User: The target is the eukaryotic large ribosomal subunit protein uL16: MARRPARCYRYCKNKPYPKSRYNRAVPDAKIRIYDLGRKKATVDEFPLCIHLVSNELEQLSSEALEAARICANKYITKVSGRDSFHLRVRVHPFHVLRINKMLSCAGADRLQQGMRGAWGKPHGLAARVSIGQIIMSARTKDSNKDVVIEGLRRARYKFPGQQKIIISKKWGFTPLNRDEYIAKKTNGEVIDDGAYVKFLSRKGNLEANLQQFPNYQYSA
The starting design is a 66-residue minibinder: DPLRYRRLLDLGLSSEKAFQVWEFIEDQDQLGKSKEEKVELIEEYKDYFGLSDDEVEEVKEIALSN

This is the structural model for those sequences.
Amino acid sequence: MARRPARCYRYCKNKPYPKSRYNRAVPDAKIRIYDLGRKKATVDEFPLCIHLVSNELEQLSSEALEAARICANKYITKVSGRDSFHLRVRVHPFHVLRINKMLSCAGADRLQQGMRGAWGKPHGLAARVSIGQIIMSARTKDSNKDVVIEGLRRARYKFPGQQKIIISKKWGFTPLNRDEYIAKKTNGEVIDDGAYVKFLSRKGNLEANLQQFPNYQYSA
Amino acid sequence: DPLRYRRLLDLGLSSEKAFQVWEFIEDQDQLGKSKEEKVELIEEYKDYFGLSDDEVEEVKEIALSN
Repeated sequence: MARRPARCYRYCKNKPYPKSRYNRAVPDAKIRIYDLGRKKATVDEFPLCIHLVSNELEQLSSEALEAARICANKYITKVSGRDSFHLRVRVHPFHVLRINKMLSCAGADRLQQGMRGAWGKPHGLAARVSIGQIIMSARTKDSNKDVVIEGLRRARYKFPGQQKIIISKKWGFTPLNRDEYIAKKTNGEVIDDGAYVKFLSRKGNLEANLQQFPNYQYSA
Repeated sequence: DPLRYRRLLDLGLSSEKAFQVWEFIEDQDQLGKSKEEKVELIEEYKDYFGLSDDEVEEVKEIALSN
């Protein structure tokens, strides 16, 4: 059976319909890998964060997400190398797409059958996105900005609608703006934990905290 | 100060999981999701994040607090 065009499922016409114990026989998502590139690079290595942001209220199929991930990864790897970035897909295709396989029936016969068995069967998976929602993010060095932007620009062609590329105010994949990150790192309040960070606990035992954060500079 | 992120770390989540959950909560707020919508979304994503039942309830409290 030929796959229906993705344009048939572009808009959020139905209520959210996740996989559950009551919603069986859902096919596996095409996209299974959400992180690519140098995923284990330390937080200090990749200060720049760039987002691909949806400008539409729409559904993105698991196939489109996979294609966009592959497209961006191939371009950035080709130009800057596999170790130059960390790319993440930030949306997950939890919404179950349904199909009534009576589309090959013509006219009134199709309508009559549809009324009798209105509930379609699971066919695929899509992520529901809103305007302003981040679809993909990448962290990289400042010198690699233009390459990552171009990779994300190419990935836009795998999606319907419009997306925008936005440079984040945050340091890499941290919750801190760049100036805040630098200040807390200098003060010893933040330590690396692979690609991410840990903060000094304000409620923990002082000696244990200082053991984990030996460079913390106490100030009034 | 990233108070929610600190609270997620204090639950014992790994820094990667804490950041992913933190991002998820922040995205919902930026999108203007209601309290009810946020709770439903956390339940929908709990298995993806690998959250225990106790952790799910703590994450809901963090998401609904300021």
Where does it sit?

Advisor: It lies across the target's strands and loops, from Pro175 and Phe199 past Arg88 and Arg90 to His92 and Phe94. All structures and outcomes here, whether gains, losses or ties, are computational predictions, not measurements.

User: Is F19Q likely to strengthen binding?

Advisor: No, it is predicted to weaken it greatly. The binder's Phe19, in helix 2, nestles against the target's Phe173, Thr174, Pro175 and Tyr196. Polar glutamine presumably suits this greasy patch poorly, and no reliable placement emerges.

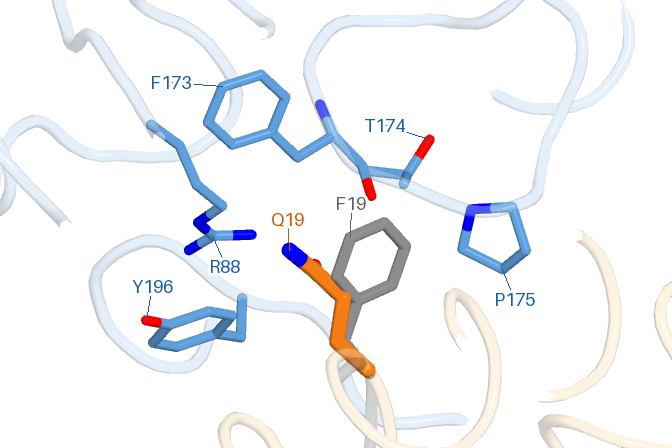
F19Q near the target's Phe173, Pro175 and Tyr196, with the old side chain gray, the new orange and target residues blue. These views use one predicted model apiece and draw its polar contacts as dashes; some don't hold up in repeat predictions, and the text doesn't count them.

User: Will L9R/E23D let the binder engage more strongly?

Advisor: No, far less strongly, by prediction, with no dependable pose. The binder's Leu9 only grazes the target, while its Glu23 forms salt bridges with target Arg88 and Arg90. Shorter aspartate may not reach them, but either substitution could be responsible.

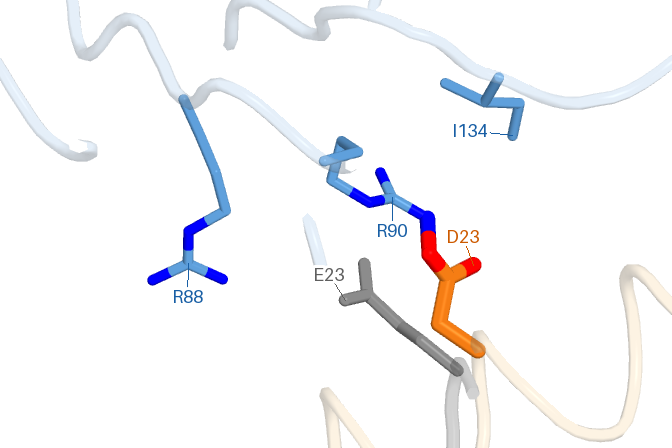
E23D beside the target's Arg88 and Arg90.

User: Is Y5L/L31K/Y45E worth pursuing for binding?

Advisor: No, it is expected to bind much worse, and its position is uncertain. Originally, binder Tyr5 rests on target Pro175 and Phe199, Leu31 on the target loop around Gly132, and Tyr45 on target His92 and Phe94. Losing rings and adding charges plausibly spoils that packing, though the effects cannot be separated.

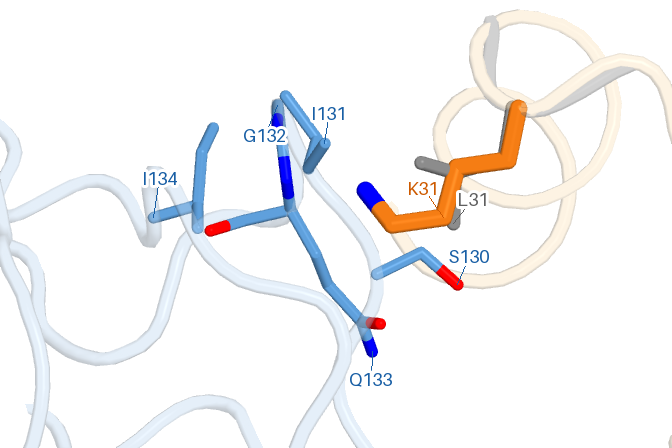
L31K, laid onto the earlier pose, near the target's Ser130, Gly132 and Gln133.

User: Would L9Q count as affinity-maturing?

Advisor: Yes, predicted affinity rises. In helix 1, the binder's leucine merely brushes target Val197, Lys198 and Phe199. Glutamine settles against the latter two and hydrogen-bonds to Phe199's backbone, which leucine's side chain cannot do. Binder Ser15 also gains a bond to target Val197's backbone. This becomes the running best.

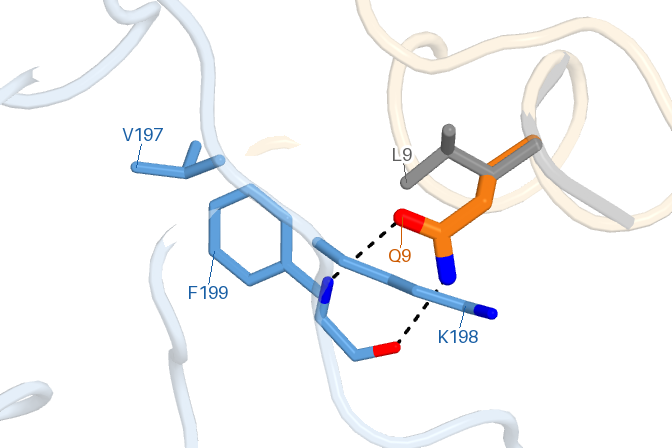
L9Q beside the target's Val197, Lys198 and Phe199.

User: What's the binding outcome of Q9N/D10N/E16D?

Advisor: A large predicted reduction, without a trustworthy pose. Beforehand, binder Gln9 holds its backbone bond, Asp10 hydrogen-bonds to target Ser201, and Glu16 leans on target Tyr196. Shortening positions 9 and 16 may put their partners out of reach, but no substitution is isolated.

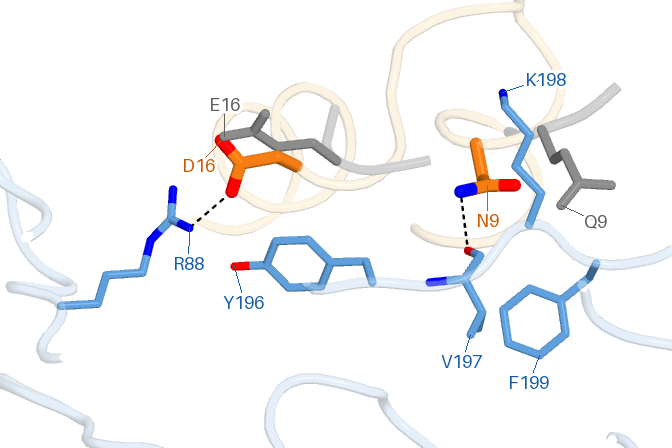
Q9N and E16D near the target's Tyr196, Lys198 and Phe199.

User: Where does R6E stand relative to the running best?

Advisor: Behind it, as modelled. The binder's Arg6, though close to the like charges of target Lys184 and Arg202, forms a salt bridge with target Glu189 and bonds to Leu200's backbone. Glutamate keeps contact with target Phe199 and pairs with Arg202, which apparently does not repay losing both links. Binder Asp1 also loses its bridge to Lys184.

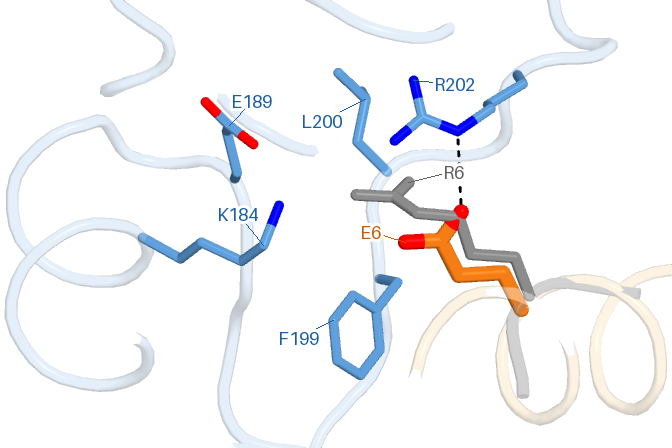
R6E among the target's Lys184, Glu189, Leu200 and Arg202.

User: Is R6V likely to improve binding?

Advisor: No, it is expected to weaken it sharply. Binder Val6 touches only target Phe199, giving up arginine's polar links without glutamate's replacement bridge, which may explain the steeper drop. Binder Pro2 also leaves target Pro175.

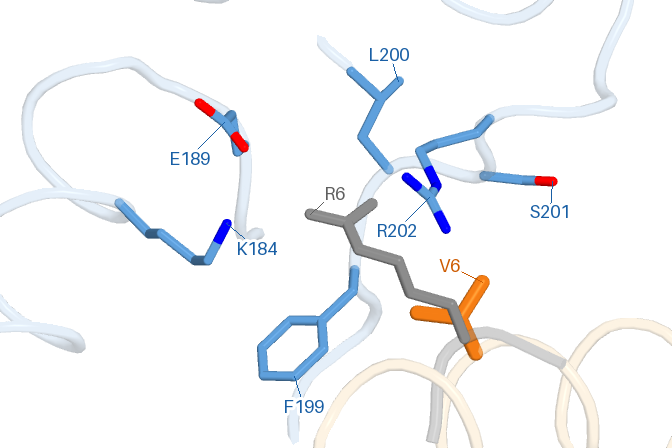
R6V near the target's Glu189, Phe199 and Arg202.

User: Will F19P make the binder hold on more strongly?

Advisor: No, much less strongly, in the prediction. Of the target patch beneath the binder's Phe19, proline retains only Tyr196, and it may distort helix 2. Together with the glutamine result, this suggests a need for a large nonpolar side chain.

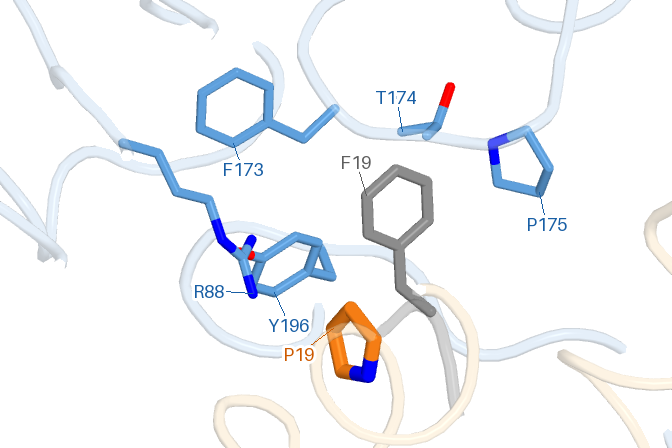
F19P beside the target's Phe173, Pro175 and Tyr196.

User: Is Y45H/F49Y worth pursuing?

Advisor: Yes, it is predicted to bind better and becomes the running best, retaining L9Q. In helix 3, binder His45 lies against target His92 and Phe94, as tyrosine did, while neither residue at binder position 49 makes steady contact. The contacts don't explain the gain, and neither substitution can be credited alone.

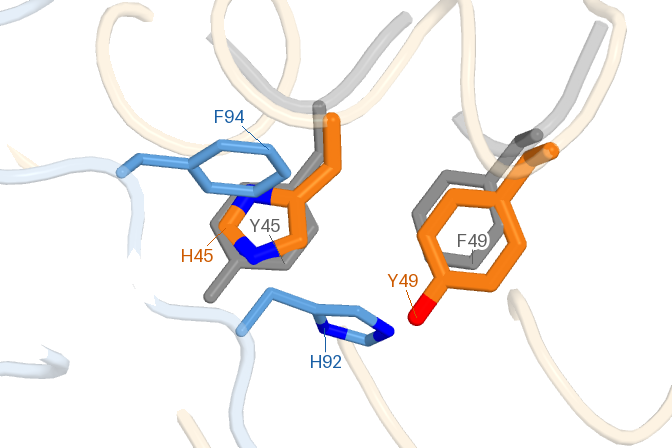
Y45H and F49Y with the target's His92 and Phe94.

User: Would R4Q mature affinity?

Advisor: No, it erodes computed affinity. Neither side chain at binder position 4 steadily touches the target. However, binder Asp1 loses its bridge to target Lys184, and binder Arg6 its bond to target Leu200, so the effect may be indirect.

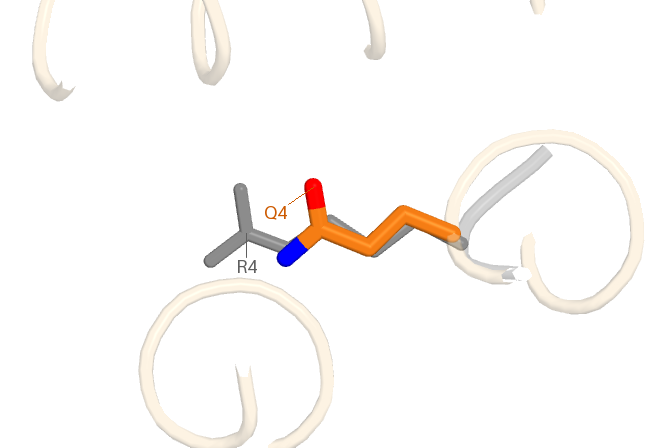
R4Q, with no target residue close enough to draw.

User: What does Y5F/R6Q do to binding?

Advisor: It brings a large predicted reduction and a different pose. Binder Phe5 now lies by target Tyr34, His92 and Phe94, and binder Gln6 by target Arg90. Tyr5's hydrogen bond to target Val197's backbone is gone, as are Arg6's links. Either loss might unseat helix 1.

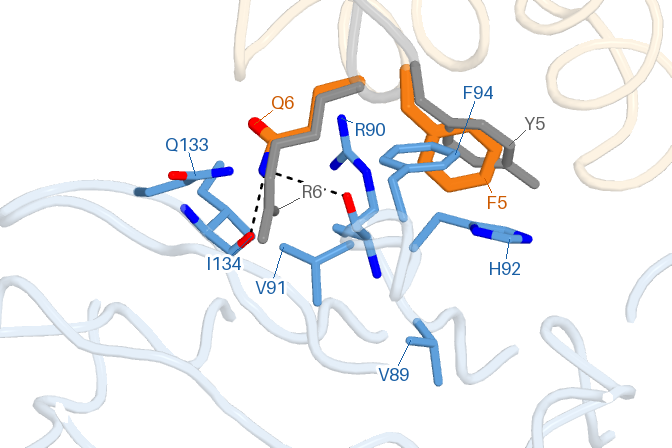
Y5F and R6Q, with the old binder laid onto the new pose, near the target's Arg90, His92 and Phe94.

User: How does P2D/Q30M/E44A compare with the running best?

Advisor: Far behind in predicted binding, with no convincing placement. Beforehand, binder Pro2 sits against target Pro175, Leu176 and Phe199, Gln30 has no steady partner, and Glu44 touches target Phe94. Charged aspartate on Pro2's nonpolar patch is a plausible but unproven cause.

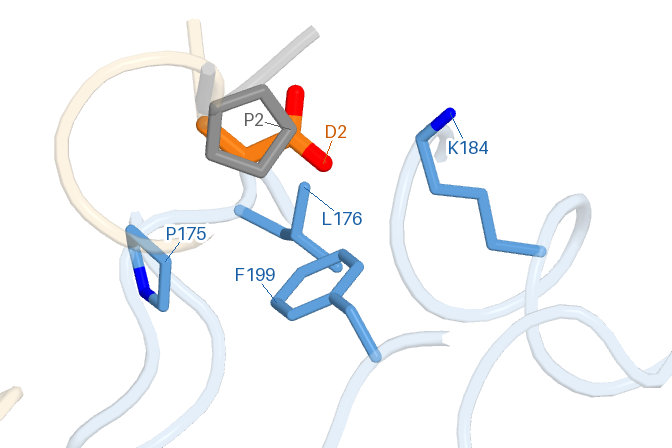
P2D near the target's Pro175, Leu176 and Phe199.

User: Is Q20H likely to strengthen binding?

Advisor: No, it is predicted to be about neutral. The binder's Gln20 hardly reaches target Arg88 and Tyr196, whereas histidine presses against and hydrogen-bonds to both. Those added contacts bring no clear benefit, so the running best stays.

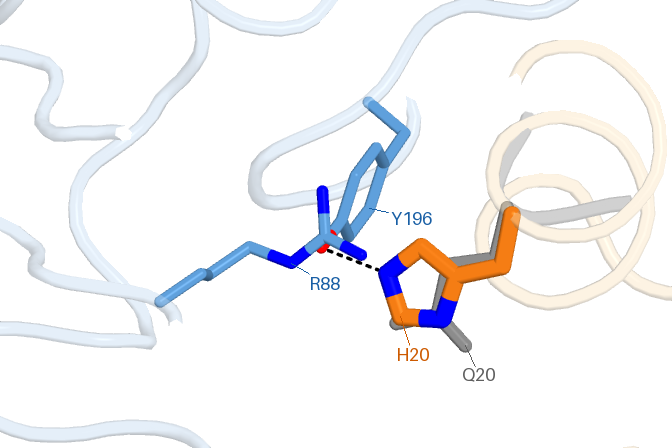
Q20H beside the target's Arg88 and Tyr196.

User: Will Q20H/K33R/E44A let it engage more strongly?

Advisor: Yes, more strongly, as modelled, and all three are carried forward. Binder His20 repeats those contacts, and Arg33 keeps lysine's bond to target Ser130. Binder Ala44 touches target Pro18 as well as Phe94, while binder Leu41 gains contact with Phe94 and Tyr48 with target Pro93. Trimming glutamate may let helix 3 settle closer. Since Q20H alone looks neutral, the gain seems to need at least one of the others.

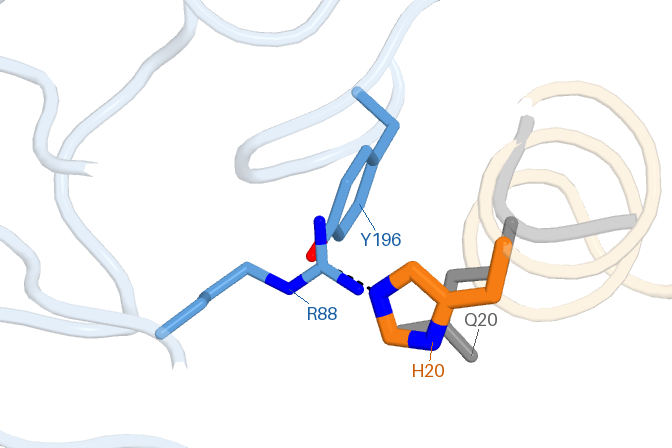
Q20H with the target's Arg88 and Tyr196.

User: Is R6Y/D10L worth pursuing?

Advisor: No, it is expected to bind far worse. Binder Leu10 reaches target Leu206, where aspartate only skimmed Ser201. Binder Tyr6 meets target Phe199, Ser201 and Asn209 but lacks arginine's polar links, and binder Asp1 loses its salt bridges. This fits the other Arg6 replacements, though D10L may contribute.

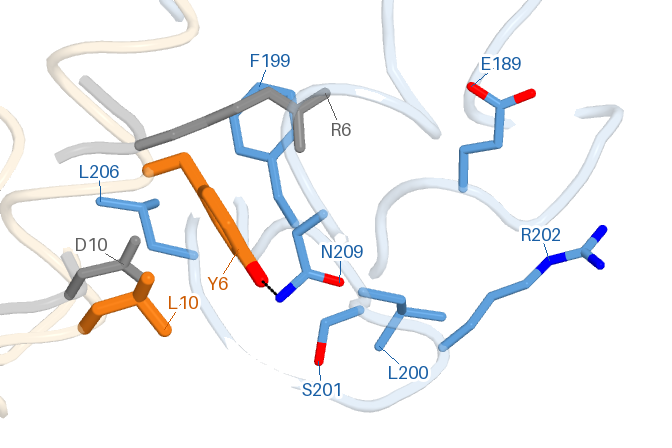
R6Y and D10L near the target's Glu189, Phe199, Leu206 and Asn209.

User: Which design is best overall?

Advisor: L9Q/Q20H/K33R/E44A/Y45H/F49Y, which has a confidently modelled interface and is predicted to bind far better than the start: DPLRYRRLQDLGLSSEKAFHVWEFIEDQDQLGRSKEEKVELIEAHKDYYGLSDDEVEEVKEIALSN

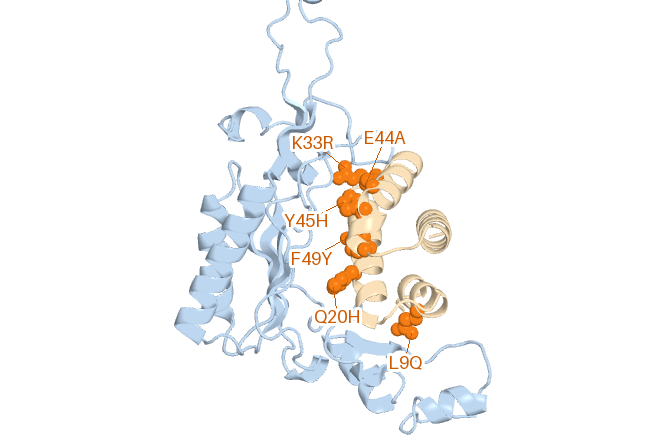
The final complex, target pale blue and binder pale orange, with side chains that differ from the start as orange spheres.

User: What does this target want from a binder?

Advisor: The predictions favor phenylalanine at binder position 19, covering the target's Phe173, Pro175 and Tyr196. They favor arginine at 6 and glutamine at 9, which reach the target backbone at Leu200 and Phe199, with the arginine also pairing with Glu189.

Evidence from combined substitutions is less direct. It supports keeping binder Pro2 and Tyr5 against target Pro175 and Phe199, binder Glu23 facing target Arg88 and Arg90, and a small residue at 44 beside a ring at 45, over target Phe94.

The predictions argue against polar or small residues at 19, replacing Arg6, and assuming that a residue without contacts, such as the binder's Arg4, is free to change.